# Reading mutations in a nanobody against profilin 1

The starting design is a nanobody that sits across strands and neighbouring helices of profilin 1 from Clupeocephala.

Target: GAQSTAAEIKAMMSLDRSPLFASGLHLSGNKCTVLRDNLHTEGDNTLDVKMRPTATDTNSYSITIAKSGQTLIIVKGMKDIPGGKINIKASDMMQYLRKSGF

Starting nanobody: EVQLVESGGGVVQPGGSLRLSCAASGFTVSGTPMYWYRQAAGIERELIASIESRDRTQYVDSVKGRFTISRDNSENTMYLQMNSLRAEDTGLYYCAATLLDDGDFVLYWGQGTLVTVSS

Computed backbone of the complex, before any changes:
Amino acid sequence: GAQSTAAEIKAMMSLDRSPLFASGLHLSGNKCTVLRDNLHTEGDNTLDVKMRPTATDTNSYSITIAKSGQTLIIVKGMKDIPGGKINIKASDMMQYLRKSGF
Amino acid sequence: EVQLVESGGGVVQPGGSLRLSCAASGFTVSGTPMYWYRQAAGIERELIASIESRDRTQYVDSVKGRFTISRDNSENTMYLQMNSLRAEDTGLYYCAATLLDDGDFVLYWGQGTLVTVSS
């Protein structure tokens, strides 16, 4: 399903970012290309990736991961939705959770 | 309209140094996530260094302490200073940038510059 493994979450959160760029990121076993990584950058806290096509789905999808404290928000866009729009949505959701104590 | 042009590659002995340049046009390097990749013969292109929008840098382990990524906003150019070069550093070096193009993140590539480390 859409479940990310503990290993995938750990890789995403690692302070050493070089493996993400060298090997990419996997979400629920699907390989994603890292396009912009500010997950640990104060004032941004987002990571933008593109999910690669598979044998059963030839579309690529924009995904933004946002961080607030220990909480991650993962937003996957529908096909053809621009990554910049997904980033804004993820950032807005993160800000909402931060104001709510999360 | 977006162009990335690498230069500074060449032949160098082990232990030597080279400085690669990536001249950008069609966008400003300031604030743009930018990268150096390298490709050895028969191997897929690999990321080796990055500089993100607030000039935070990351390096793969094989180049940490030897390579330094930087940029000069007044010349709109990114650099890679490569010191203590080894035979395994031989390859084609590409610069790349992530830009927001019509609302989407798009990775743009240069044509590459060849670095050969041999005695």
């Amino acid at each position: 399903g859409a479940q990310s493994t503990a290993a995938e979450i750990k890789a995403m959160m690692s302070l050493d970012r070089s493996p993400l760029f060298a090997s990419g990121l996997h979400l629920s076993g699907n390989k994603c290309t890292v396009l912009r990584d500010n997950l640990h950058t104060e004032g941004d806290n987002t990571l933008d990736v593109k999910m690669r096509p598979t044998a059963t789905d030839t579309n690529s999808y924009s995904i933004t991961i946002a961080k607030s404290g220990q909480t991650l928000i993962i937003v996957k866009g529908m096909k053809d939705i621009p990554g910049g729009k997904i980033n804004i949505k993820a950032s807005d959701m993160m800000q909402y959770l931060r104001k709510s104590g999360f | 309209e977006v162009q990335l042009v690498e230069s500074g590659g060449g032949v160098v002995q082990p232990g030597g140094s080279l400085r690669l340049s990536c001249a950008a046009s069609g966008f400003t390097v300031s604030g743009t996530p930018m990268y150096w990749y390298r490709q050895a013969a028969g191997i897929e292109r690999e990321l080796i260094a990055s500089i993100e929008s607030r000039d935070r840098t990351q390096y793969v382990d094989s180049v940490k302490g030897r390579f330094t990524i930087s940029r000069d906003n007044s010349e709109n150019t990114m650099y890679l200073q490569m010191n203590s070069l080894r035979a395994e550093d031989t390859g084609l070096y590409y610069c790349a940038a992530t830009l927001l193009d019509d609302g989407d993140f798009v990775l743009y590539w240069g044509q590459g510059t060849l670095v050969t480390v041999s005695s």

Numbering runs sequentially along each chain, without an antibody scheme. In CDR3, Phe105 nestles among target residues including Leu35 and Gly84, while Asp104 pairs with target Lys50. CDR1 and CDR2 reach target Arg17, Phe21 and Thr41. All structures and outcomes here are computed predictions, untested by experiment.

Each variant is made from, and compared with, the best design so far, called the template.

## Q58W and F105N

Binder Gln58 touches target Arg17, and binder Phe105 contacts target Leu35, Arg36, Asp48, Gly83, Gly84 and Asn87. What happens when they become tryptophan and asparagine?

Prediction: The variant ranks far worse and cannot be placed reliably. Losing the well-surrounded phenyl ring is a plausible cause, though either mutation could contribute.

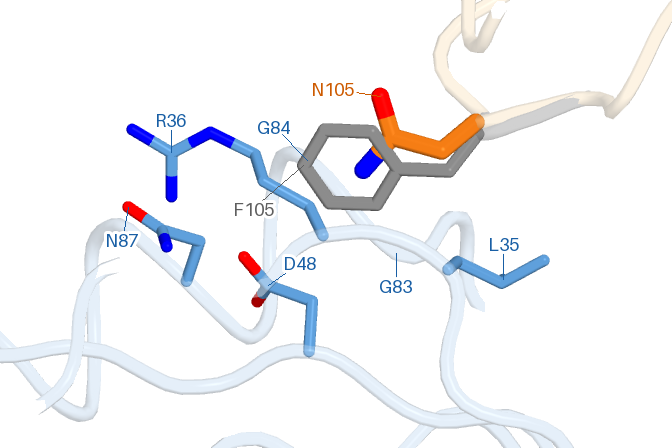
F105N overlaid on the template's pose, with the old side chain gray, the new one orange, and target residues including Leu35 and Asn87 blue. These views use one predicted model apiece and draw its polar contacts as dashes; some don't hold up in repeat predictions, and the text doesn't count them.

## E52R

Binder Glu52, in CDR2, only grazes target Asp37 and Asn38. How does a positive charge fare here?

Prediction: Predicted binding is much weaker, and no dependable complex emerges. Despite the nearby acid, arginine may be too long for the space.

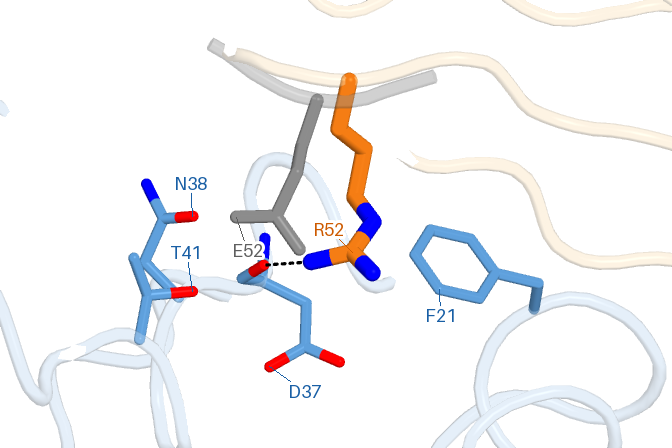
E52R with target Phe21, Asp37, Asn38 and Thr41.

## Y35F

Binder Tyr35, in CDR1, rests against target Phe21 and hydrogen-bonds to the backbone of target Leu35. What does removing its hydroxyl do?

Prediction: Y35F is expected to enhance affinity, and this variant becomes the template. The ring now lies against target Leu35. Binder Glu44 gains a salt bridge to target Lys31, while binder Ser50 and Glu52 meet target Phe21 and Asp37, respectively. Shedding the hydroxyl may let the whole interface settle differently.

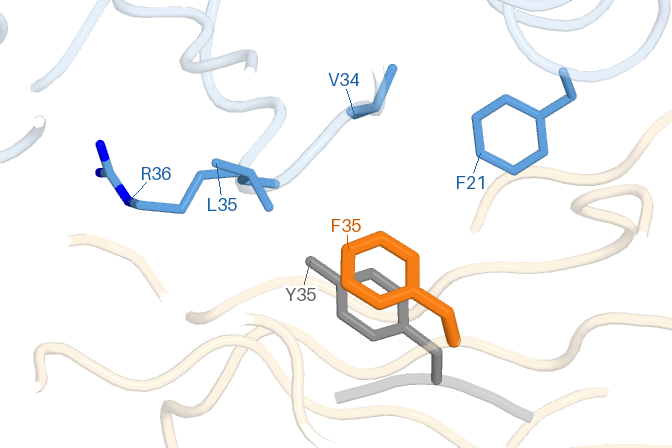
Y35F with target Phe21, Val34, Leu35 and Arg36.

## Q58L and D104N

Binder Gln58 touches target Arg17 and Phe21. Binder Asp104 pairs with target Lys50, touches Pro82 and bonds to the Gly83 backbone. How do leucine and asparagine compare?

Prediction: This variant is expected to be a much weaker binder. Both positions keep their contacts except for the salt bridge, making the lost charge the likeliest cause. Neither mutation is isolated, however, and contacts also shift elsewhere.

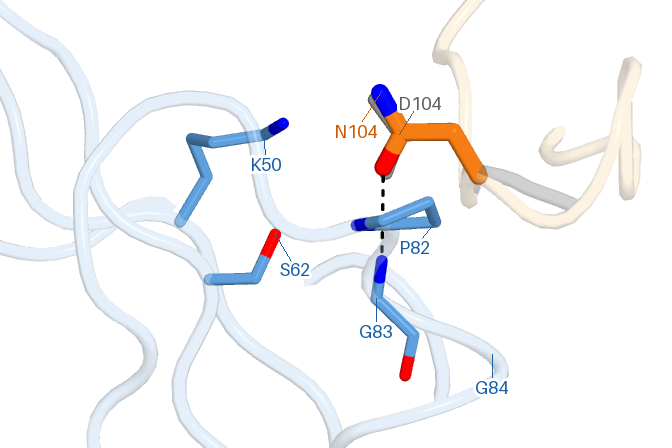
D104N with target Lys50, Pro82 and Gly83.

## T98W

Binder Thr98, in CDR3, leans on target Leu35 and hydrogen-bonds to its backbone. What does tryptophan do here?

Prediction: It ranks far worse, with no credible binding arrangement. The large indole probably crowds the strand and forfeits threonine's hydrogen bond.

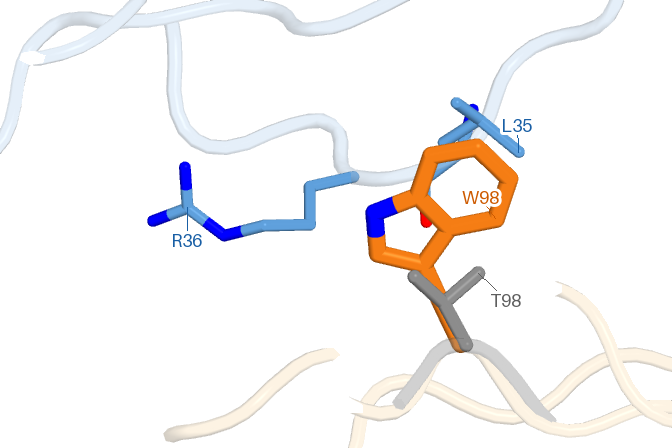
T98W overlaid on the template's pose, beside target Leu35 and Arg36.

## L100F

Binder Leu100, in CDR3, just brushes target Gly84. Does an aromatic ring make a difference?

Prediction: Predicted binding is essentially unchanged, and the template keeps leucine. Phenylalanine meets target Gly84 more fully, but that contact apparently adds little.

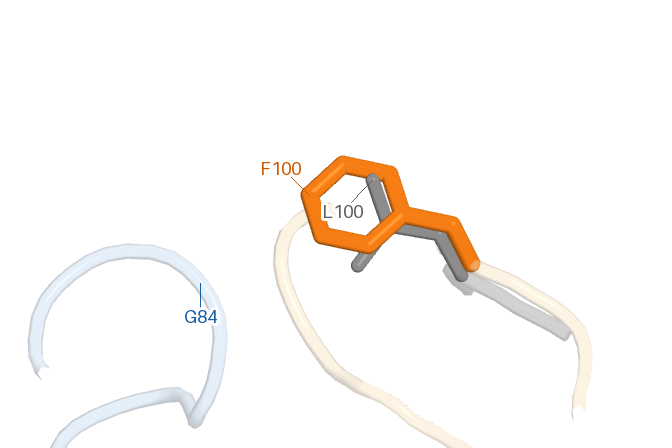
L100F beside target Gly84.

## T98Q

Binder Thr98 holds target Leu35 through packing and a backbone hydrogen bond. How does glutamine, also polar, compare?

Prediction: The mutation is expected to reduce affinity sharply, and the nanobody's placement becomes uncertain. Glutamine's polar group probably reaches too far to reproduce the bond.

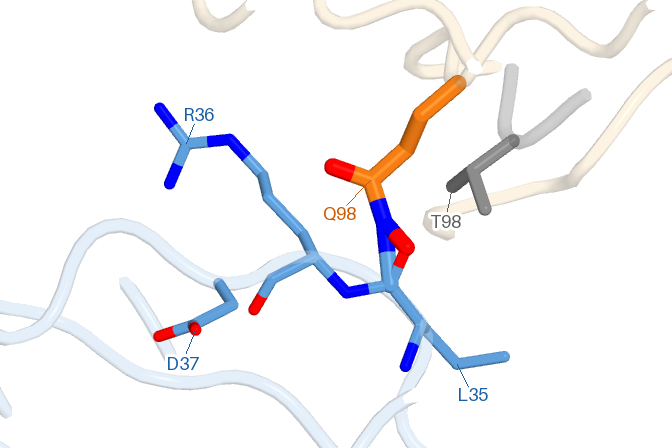
T98Q with target Leu35, Arg36 and Asp37.

## E52D and L107I

Binder Glu52 now contacts target Asp37 and bonds to its backbone, while binder Leu107 skims target Thr33 and Leu35. What follows from two conservative mutations?

Prediction: The pair ranks far worse. Binder Ile107 settles against target Leu35, but the shorter Asp52 hardly reaches target Asp37, and the salt bridge to target Lys31 disappears. Lost reach may be responsible, though the two effects cannot be separated.

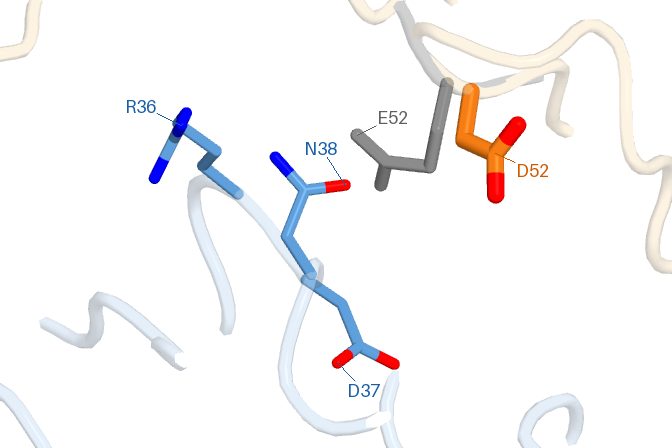
E52D with target Arg36, Asp37 and Asn38.

## S50W

Binder Ser50, in CDR2, sits against target Phe21. What if tryptophan faces that ring instead?

Prediction: Predicted binding is far weaker. Tryptophan touches target Arg17, Ser18 and Phe21, but binder Glu44 loses its salt bridges to target Lys31 and Arg52, and binder Glu52 loses its backbone bond. The extra bulk seems to displace useful polar contacts.

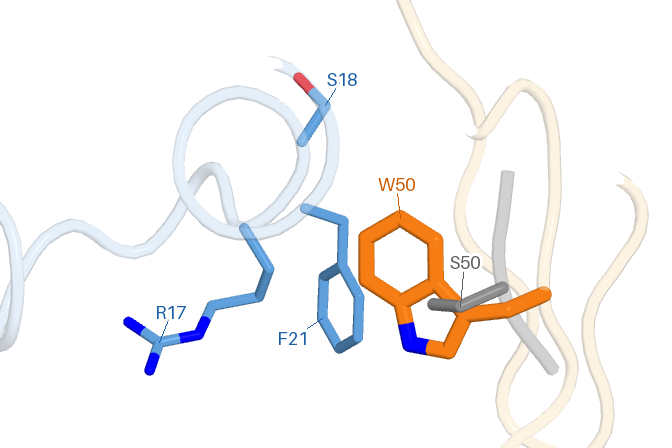
S50W with target Arg17, Ser18 and Phe21.

## T98L

Binder Thr98 makes both polar and packing contact with target Leu35. How does a purely hydrophobic leucine fare?

Prediction: A much weaker binder is expected, and no trustworthy complex is found. Like tryptophan and glutamine, leucine is larger than threonine and lacks its hydroxyl, so either difference could matter.

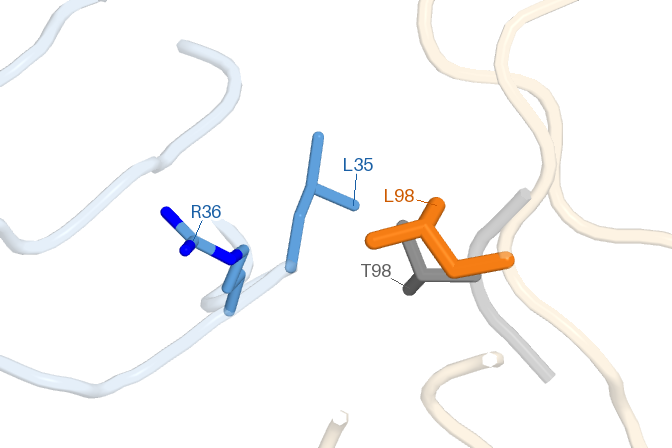
T98L with target Leu35 and Arg36.

## P33R

Binder Pro33, in CDR1, lies against target Arg36. What is the effect of arginine here?

Prediction: The variant ranks far worse and finds no convincing position on the target. A long, positive side chain may both crowd and repel target Arg36.

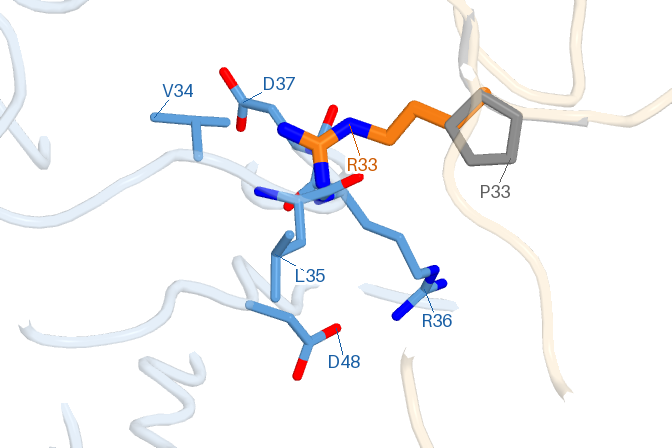
P33R overlaid on the template's pose, near target Leu35, Arg36 and Asp37.

## P33D

Binder Pro33 offers target Arg36 an uncharged ring. What about a negatively charged aspartate?

Prediction: P33D is expected to reduce affinity. Aspartate forms a salt bridge with target Arg36 and a hydrogen bond with Asn38, but binder Glu52 releases target Asp37, and binder Glu44 parts from target Arg52. Proline's shape may be worth more than the new charge pair.

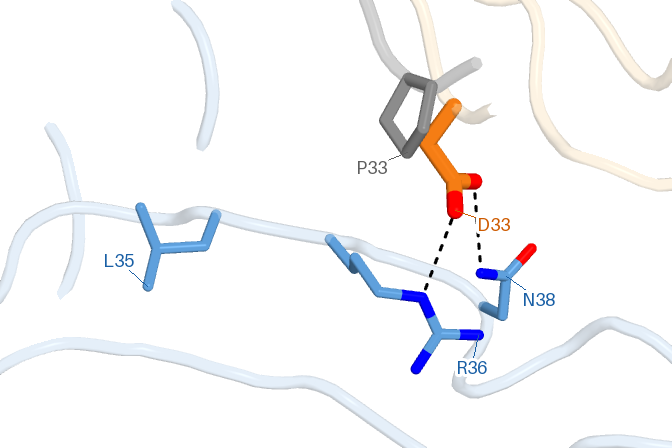
P33D with target Leu35, Arg36 and Asn38.

## E52G and T98D

Binder Glu52 and Thr98 bond to the target backbone at Asp37 and Leu35, respectively. What happens with glycine and aspartate in their places?

Prediction: Predicted binding is much weaker, and the complex is poorly defined. Both backbone bonds are probably lost, though each mutation's share is unknown.

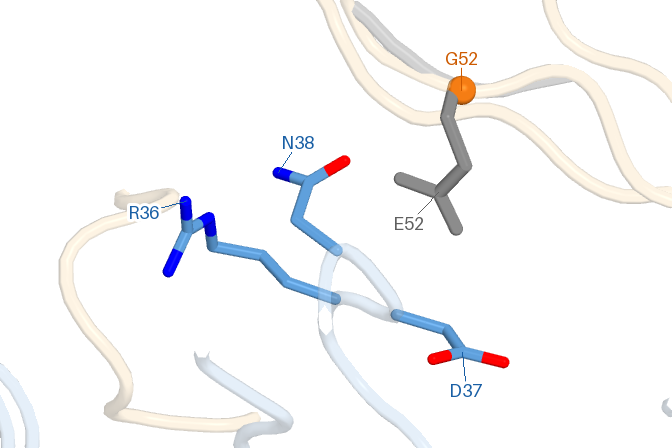
E52G overlaid on the template's pose, with target Arg36, Asp37 and Asn38.

## Q58I and G103Q

Binder Gln58 touches target Arg17 and Phe21, while binder Gly103 bonds backbone to backbone with target Gly84. How do isoleucine and glutamine fare?

Prediction: This variant is expected to be a stronger binder and becomes the template. The earlier contacts persist, with binder Ile58 adding target Asp37 and binder Gln103 adding target Pro82. Binder Val60 also reaches target Ala22. Extra packing around intact polar contacts probably helps, but neither mutation can be credited alone.

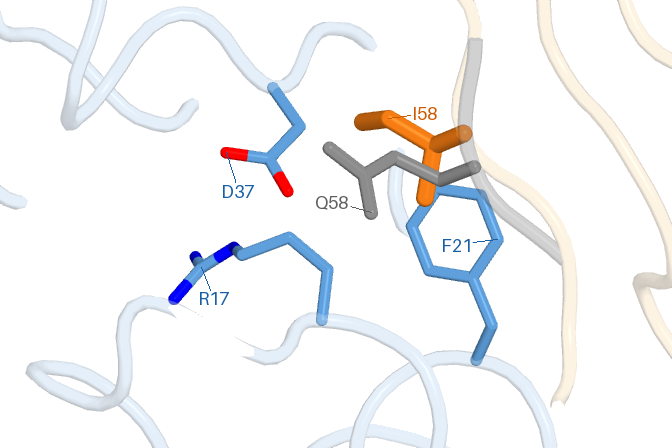
Q58I with target Arg17, Phe21 and Asp37.

## P33G

Binder Pro33 still rests on target Arg36. What does a flexible glycine do here?

Prediction: It ranks worse. Glycine keeps no consistent contact with the target. Together with the arginine and aspartate variants, this suggests that proline's compact, rigid ring suits the site.

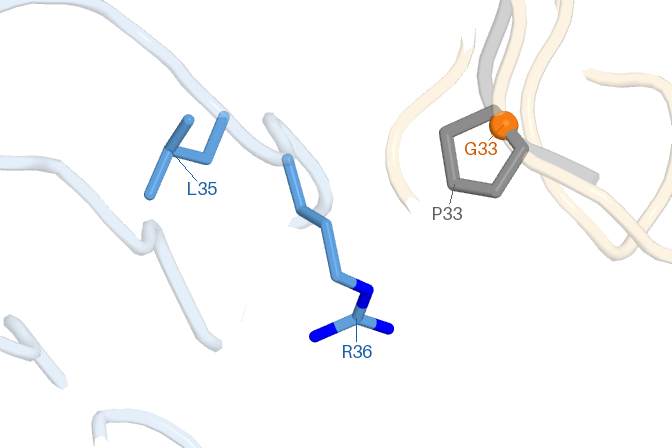
P33G with target Leu35 and Arg36.

## F105H

Binder Phe105 sits between the target's strand residues Leu35, Arg36 and Asp48 and helix residues Gly83, Gly84 and Asn87. How does histidine's ring compare?

Prediction: F105H is expected to reduce affinity greatly. Histidine retains only target Leu35 and Asp48. Its smaller, more polar ring probably cannot fill the space between strands and helix.

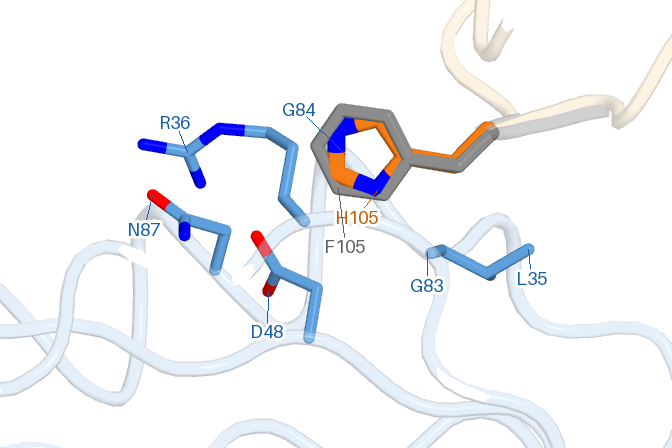
F105H with target Leu35, Arg36, Asp48, Gly83, Gly84 and Asn87.

## The resulting design

The best design carries Y35F, Q58I and G103Q. It ranks far better than the start, and its interface is predicted with moderate confidence.

Final nanobody: EVQLVESGGGVVQPGGSLRLSCAASGFTVSGTPMFWYRQAAGIERELIASIESRDRTIYVDSVKGRFTISRDNSENTMYLQMNSLRAEDTGLYYCAATLLDDQDFVLYWGQGTLVTVSS

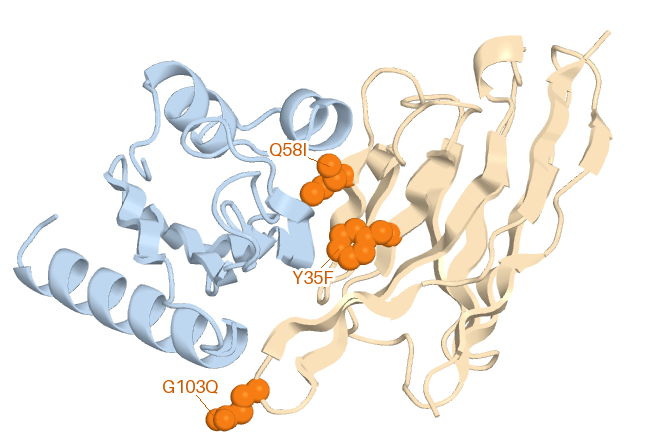
The final complex, with the target pale blue, the binder pale orange, and the side chains changed by Y35F, Q58I and G103Q as orange spheres.

## What this target wants

The predictions favor a binder that grips the target strand from Leu35 to Asp37. Binder Thr98 and Glu52 supply polar groups at suitable lengths to reach its backbone, while Pro33 and Phe35 provide nonpolar rings. CDR3 fares best with a hydrophobic aromatic at 105 and, apparently, a negative charge at 104 facing target Lys50.

Around this core, they favor modest extra packing, as binder Ile58 and Gln103 provide together, and keeping binder Glu44 paired with target Lys31 and Arg52. They disfavor bulk at binder positions 50 and 98, a smaller polar residue at 105, replacing Pro33 or Glu52, and new contacts that cost existing backbone hydrogen bonds and salt bridges together.